# Interface edits to a minibinder against a bacterial dioxygenase ferredoxin

The target is the ferredoxin subunit of the bacterial bifunctional 3-phenylpropionate/cinnamic acid dioxygenase. Its binding site spans strands, loops and a short stretch of helix.

Target sequence: MTWIRACEAAAVAEGETAVVERPPAAPVAVFNVDGDFYATDDTCTHDRYSLADGYIDDDVVECPLHMAKFCIRTGKALSLPATTDLTPYPVKVEGGVVYVDL

Starting binder, 83 residues: SAKEEARYLARMLDREMDRFYDELERRYPSSRAFIRRIYRRIKQLLRRAKKKKPKRRLLKIKELIRNFRKAVRVQAEYFRRAA

Co-folded model of the target and the binder:
């Protein structure tokens, strides 16, 4: 497990998302929810679309196509058609930079 | 004012949503039911944003505009490939 520099904290406003690429693995999404940062898999577990391209309502992200909902804080699938949770990842903010433990 | 700006942006987004989904249904008639489901959900999200407390309303509408503009690219490509 390795702390990866994801983004400047100031660059991701509340309700915005940054994407961390880590080939060959699937990307990770970083969210700002009420000034706190969270990270999950970026790939919707139902239809494989990017959650960074979806809708964010408070601490819930919704897939842009089939409207599967997930809790940003925990990765938990909240609605059909999703039945598999996202993987959440630890986050820390140091010196104005967001790091994710991948 | 923030109140006036929120009303303007909500009306603008509402018109953009209507234009986009009307065209999408016209272009991909075999997918009409699915497109209508997406449309209804997006309109619901706009209604939710408009009901936020005054302090939050402008912020939430701006967030929805950004989300919408990203999501429509994904949706347009999906239906293009499925056709």

On the target, Y55, P64, L65 and M67 form a largely nonpolar patch, accompanied by the acidic E14, E16, D34, D53, D57, D58 and E62. The binder meets this surface mainly with helices 2 and 3, and every edit is to the binder. All structures and binding effects are computed, so experiments might give different results.

## 1. Y21L

With Y21L, predicted binding is much weaker than for the starting design. Binder Y21, in helix 1, only grazes target Y55, yet the leucine variant has no reliable placement on the target. The tyrosine may support the binder's own helix packing.

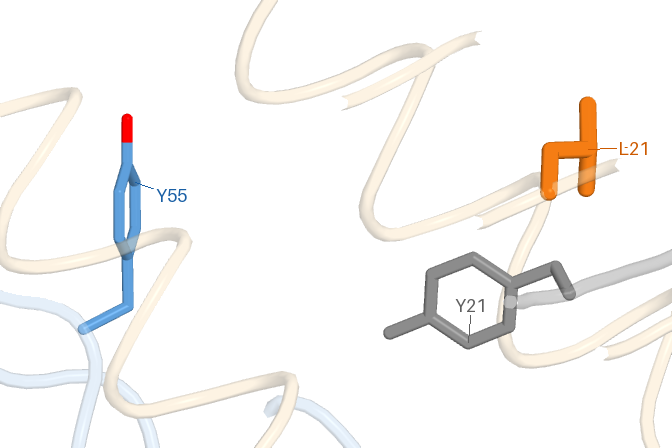
Y21L beside target Y55, with the old side chain in gray, the new one in orange and the target in blue. The close-ups each come from a single predicted structure, whose polar contacts are dashed; a bond that most other predictions lack is treated as absent in the text.

## 2. R56K

R56K is predicted to be deleterious. In helix 3, the arginine forms salt bridges with target E14 and D34, whereas lysine only brushes D34. Since the charge is unchanged, arginine's reach and broad guanidinium group probably matter.

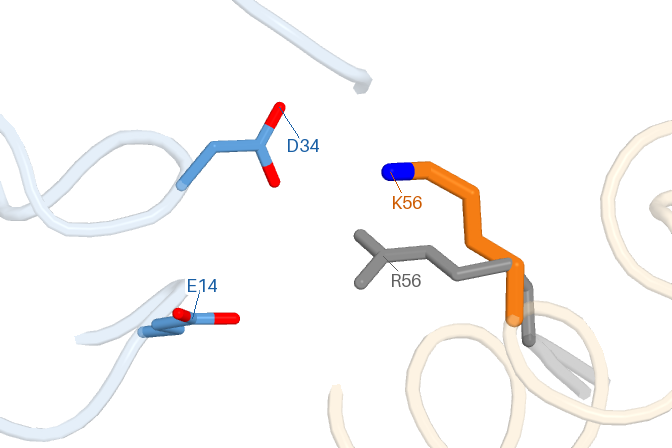
R56K with target E14 and D34.

## 3. E23Y, N67Q and F79M

Combining E23Y, N67Q and F79M makes predicted binding much weaker. Binder N67, in helix 3, lies against target Y55 and hydrogen-bonds to the I56 backbone, while binder E23 and F79 have no lasting target contact. The variant cannot be placed with confidence, and this comparison alone does not identify the edit responsible.

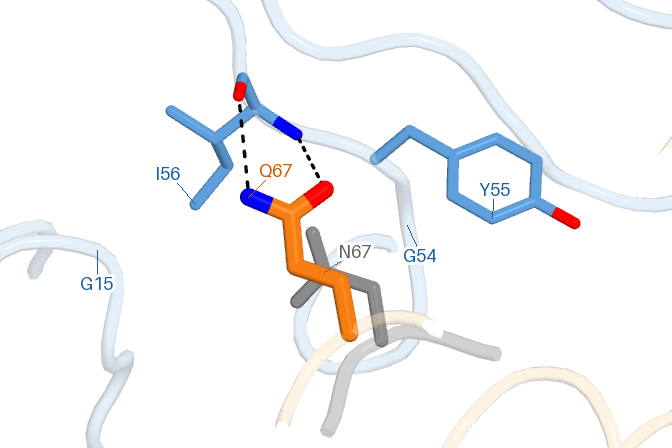
N67Q with target G15, G54, Y55 and I56.

## 4. N67Q

Alone, N67Q is predicted to be neutral and is not kept. Glutamine preserves the asparagine's contacts, adding a hydrogen bond to the target G15 backbone and packing against I56, for no evident gain. The loss in variant 3 therefore probably involves E23Y, F79M or the combination.

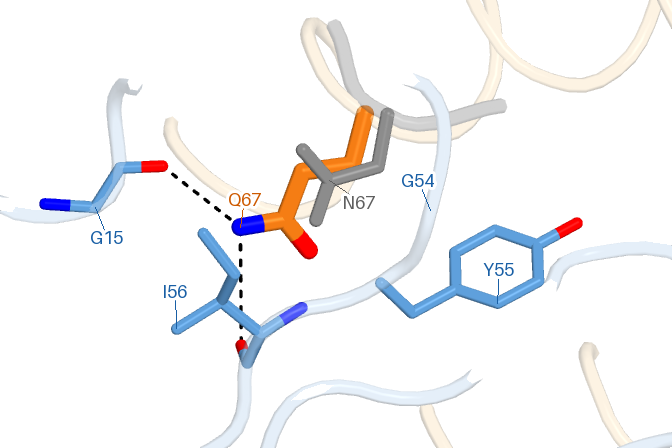
N67Q among target residues G15, G54, Y55 and I56.

## 5. Y21K

Y21K is predicted to be strongly deleterious. The light contact with target Y55 gives way to an uncertain complex, as it does with leucine. Neither a nonpolar nor a charged replacement serves, which suggests a structural role for the tyrosine ring.

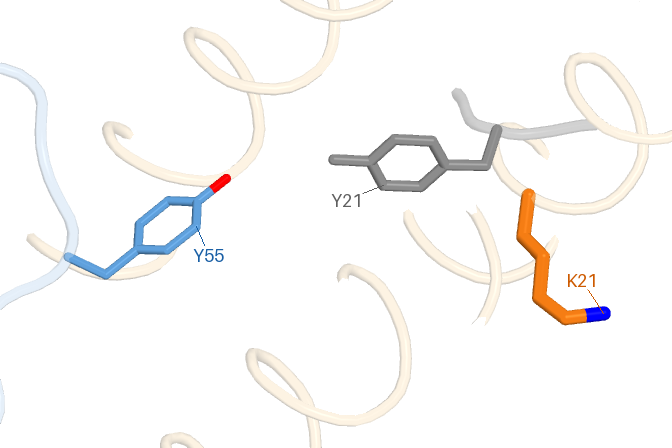
Y21K beside target Y55.

## 6. I38T

Predicted binding is much weaker with I38T. Binder I38, in helix 2, lightly touches target L65 and M67, and the threonine variant finds no dependable binding arrangement. A smaller, more polar side chain probably suits these nonpolar neighbors poorly.

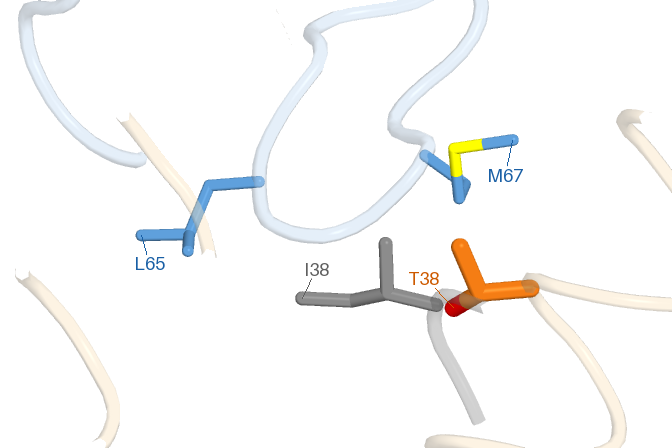
I38T with target L65 and M67.

## 7. A71S

A71S weakens predicted binding. The alanine, in helix 3, rests against target Y55, and with serine the binder's placement becomes uncertain. Burying a hydroxyl without a good hydrogen-bond partner may be the cost.

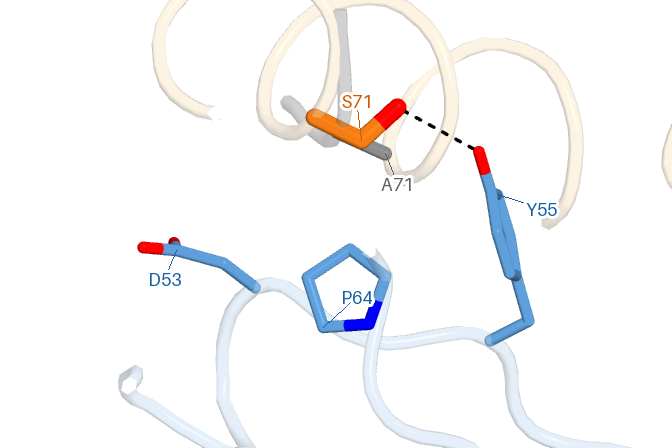
A71S with target D53, Y55 and P64.

## 8. R48N

R48N leaves predicted binding about the same and is not carried forward. The salt bridge from helix 2 to target D57 disappears, and asparagine makes no persistent contact in its place. That bridge appears dispensable, perhaps because binder K52 also pairs with D57.

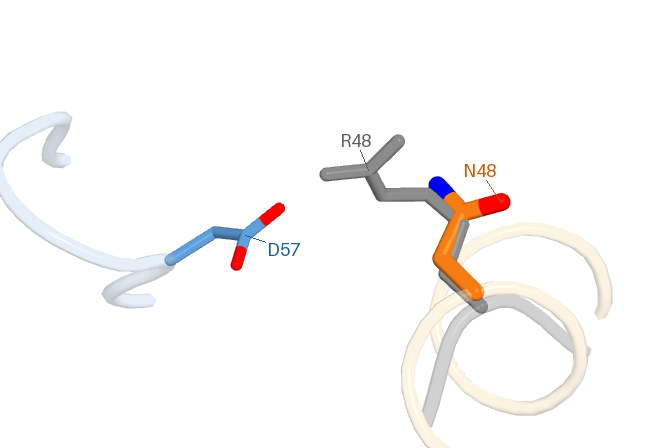
R48N beside target D57.

## 9. F34L, K52F and R66K

Together, F34L, K52F and R66K are predicted to be strongly deleterious. Originally, binder F34 covers target L65 and H66, binder K52 pairs with target D57 and D58, and binder R66 pairs with target E16. No reliable complex emerges after the edits. Losing the aromatic ring, the loop's charge or the arginine's reach could each contribute.

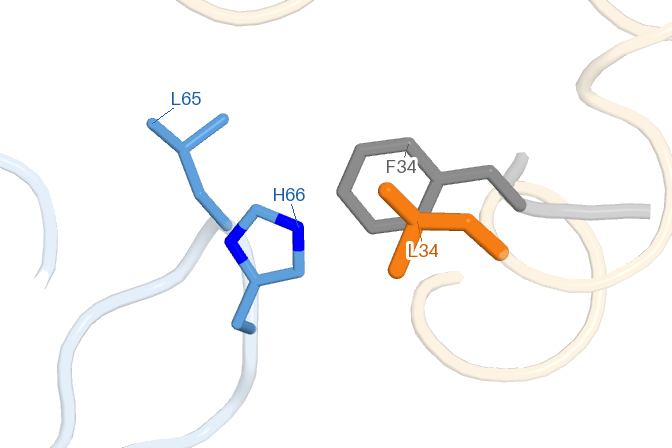
F34L with target L65 and H66.

## 10. E5D, I38L and Y78R

The variant carrying E5D, I38L and Y78R has much weaker predicted binding. Binder E5 has no stable target contact, I38 grazes target L65 and M67, and binder Y78 lies against L65. The new contacts are uncertain. A charge beside the nonpolar L65 may be unfavorable, but this variant does not separate the edits.

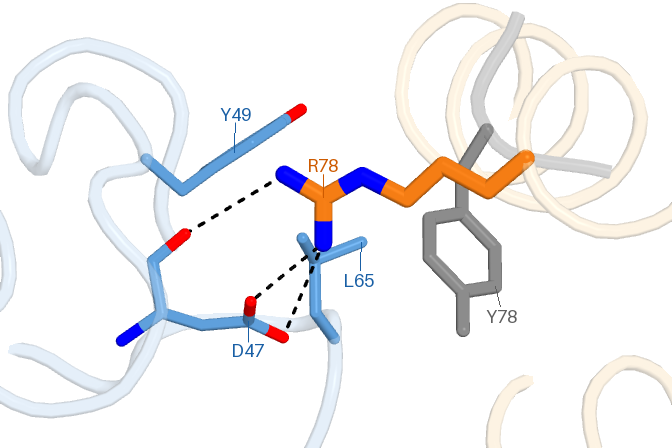
Y78R with target D47, Y49 and L65.

## 11. R37M, K52H and K60H

Predicted binding is far weaker with R37M, K52H and K60H. Binder R37 only skims target M67, but the lysines form salt bridges, K52 with target D57 and D58 and K60 with D58. Histidine is shorter and mostly uncharged at neutral pH, which may explain why the variant has no well-defined placement, although R37M could also contribute.

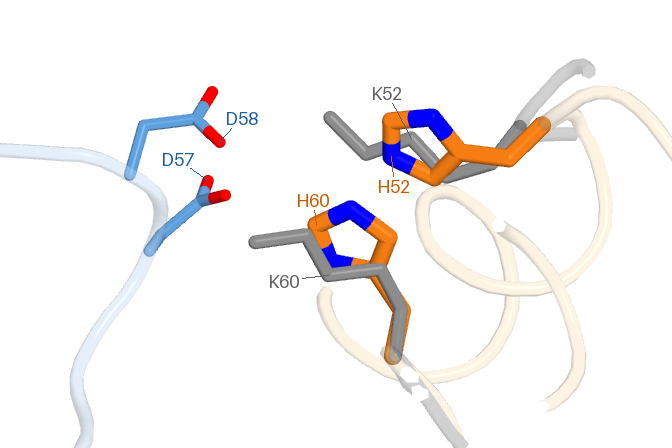
K52H and K60H with target D57 and D58, with the variant laid onto the earlier design's pose.

## 12. I38L

With I38L alone, predicted binding is much stronger, and this variant replaces the start as the best design so far. Where isoleucine only grazes target L65 and M67, leucine packs against L65. Binder K70 also trades packing against target D53 for a hydrogen bond to the A52 backbone.

Leucine branches farther from the backbone than isoleucine or threonine, which probably suits both the helix and this nonpolar patch. The loss in variant 10 now points to E5D, Y78R or the combination.

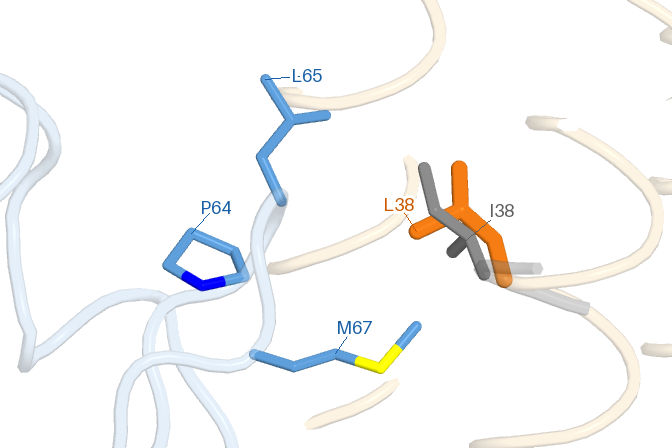
I38L with target P64, L65 and M67.

## 13. Q75A

Added to the I38L design, Q75A is predicted to be strongly deleterious. Binder Q75, in helix 3, hydrogen-bonds to the backbone of target P64. An alanine side chain cannot do so, and the complex becomes uncertain, suggesting that this bond helps position the helix.

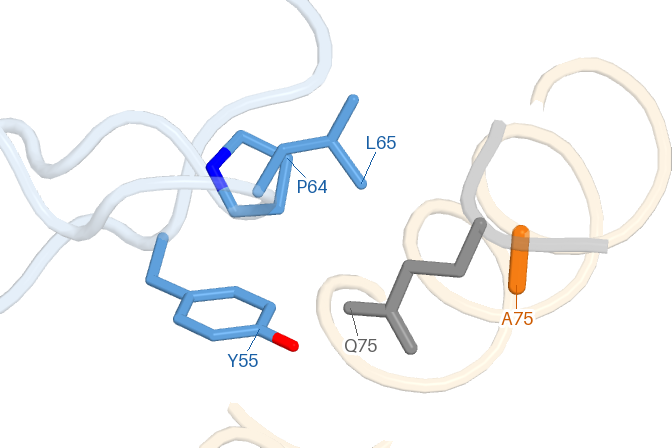
Q75A with target Y55, P64 and L65.

## 14. R48K, E63Q and V72G

R48K, E63Q and V72G make predicted binding stronger, and they join I38L in the best design so far. Binder K48 keeps the salt bridge to target D57 and also packs against it. In helix 3, Q63 retains contact with target G15 and adds a hydrogen bond to the E14 backbone, while position 72 has no lasting target contact before or after. Elsewhere, binder A71 gains packing against target P64, and binder Q75 gains a hydrogen bond to target Y55.

Removing a negative charge near target E14 and E16 plausibly helps, but no single edit can be credited.

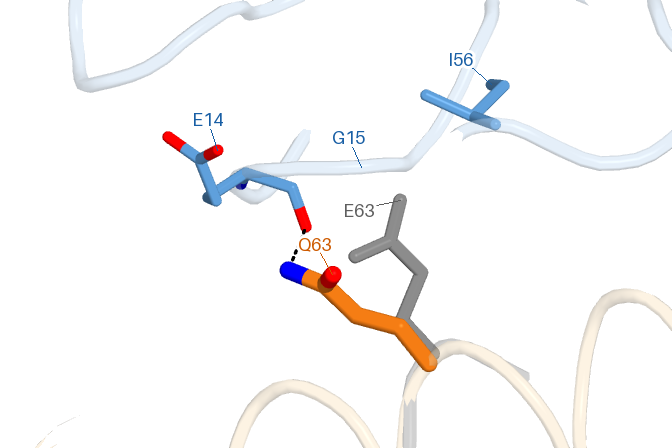
E63Q with target E14, G15 and I56.

## 15. R37K, I42R and K52R

Against the best design so far, R37K, I42R and K52R give much weaker predicted binding. Binder K37 makes fuller contact with target M67, and binder R52 pairs with target D57 as well as D58. However, R42 loses the isoleucine's packing between helix 2 and target Y55, and the hydrogen bond from binder N67 moves from the target backbone at I56 to D53. Lost nonpolar packing may outweigh the gains, though I42R is not tested alone.

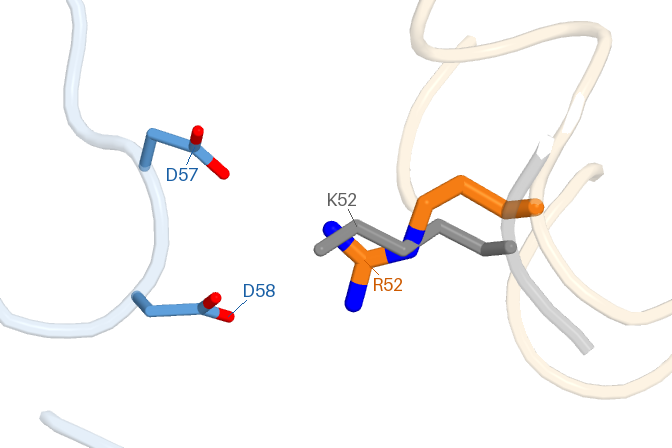
K52R with target D57 and D58.

## 16. K60I, F68Y and A71I

The combination of K60I, F68Y and A71I is predicted to be strongly deleterious. Beforehand, binder K60 pairs with target D58, and binder F68 lightly touches target Y55. Binder A71 sits against target Y55 and P64, with its backbone hydrogen-bonded to that of D53. The variant has no dependable placement. Crowding at position 71 is a plausible cause, as are the lost charge and the added hydroxyl.

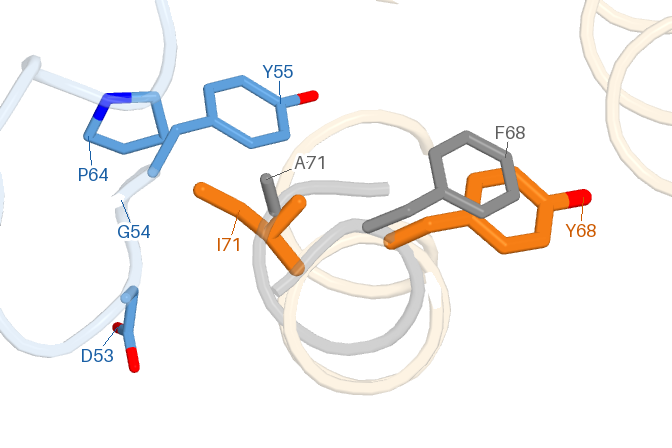
A71I and F68Y with target D53, G54, Y55 and P64, with the variant laid onto the earlier design's pose.

## The final design and what the predictions favor

The best design overall is variant 14, which carries I38L, R48K, E63Q and V72G. Its predicted binding is much stronger than that of the start, and its interface is modelled with confidence.

Final sequence: SAKEEARYLARMLDREMDRFYDELERRYPSSRAFIRRLYRRIKQLLRKAKKKKPKRRLLKIKQLIRNFRKAGRVQAEYFRRAA

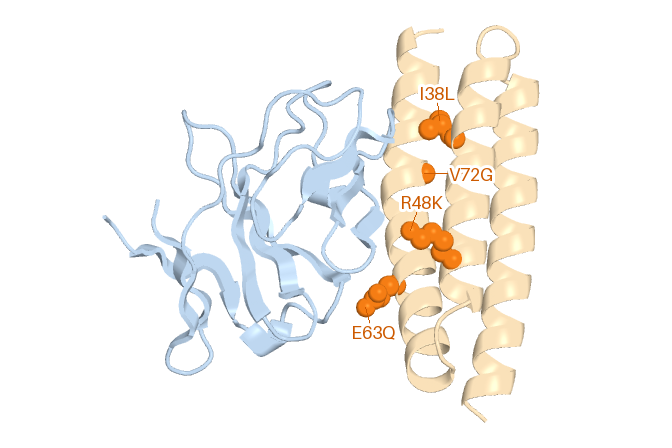
The whole final complex, with the target in pale blue, the binder in pale orange and side chains that differ from the start as orange spheres.

The predictions favor close nonpolar packing over target Y55, P64 and L65, supplied by binder F34, L38, I42, L45, A71, V74 and Y78. Single edits support leucine at 38, alanine at 71 and tyrosine at 21, despite that tyrosine's slight contact. Evidence for aromatic rings at 34 and 78 and a nonpolar side chain at 42 comes only from combined edits.

Around this patch, the favored binder uses amides at 63, 67 and 75 to hydrogen-bond to the target backbone, with either asparagine or glutamine at 67. Basic side chains at 52, 56, 60 and 66 meet the target's acidic residues. Arginine is preferred to lysine at 56, while the charge at 48 appears optional. The predictions argue against small polar residues at 38 or 71, leucine or lysine at 21 and truncation of Q75, and more tentatively against a charge at 42 or 78, bulk at 71 and loss of the positive charges at 52 and 60.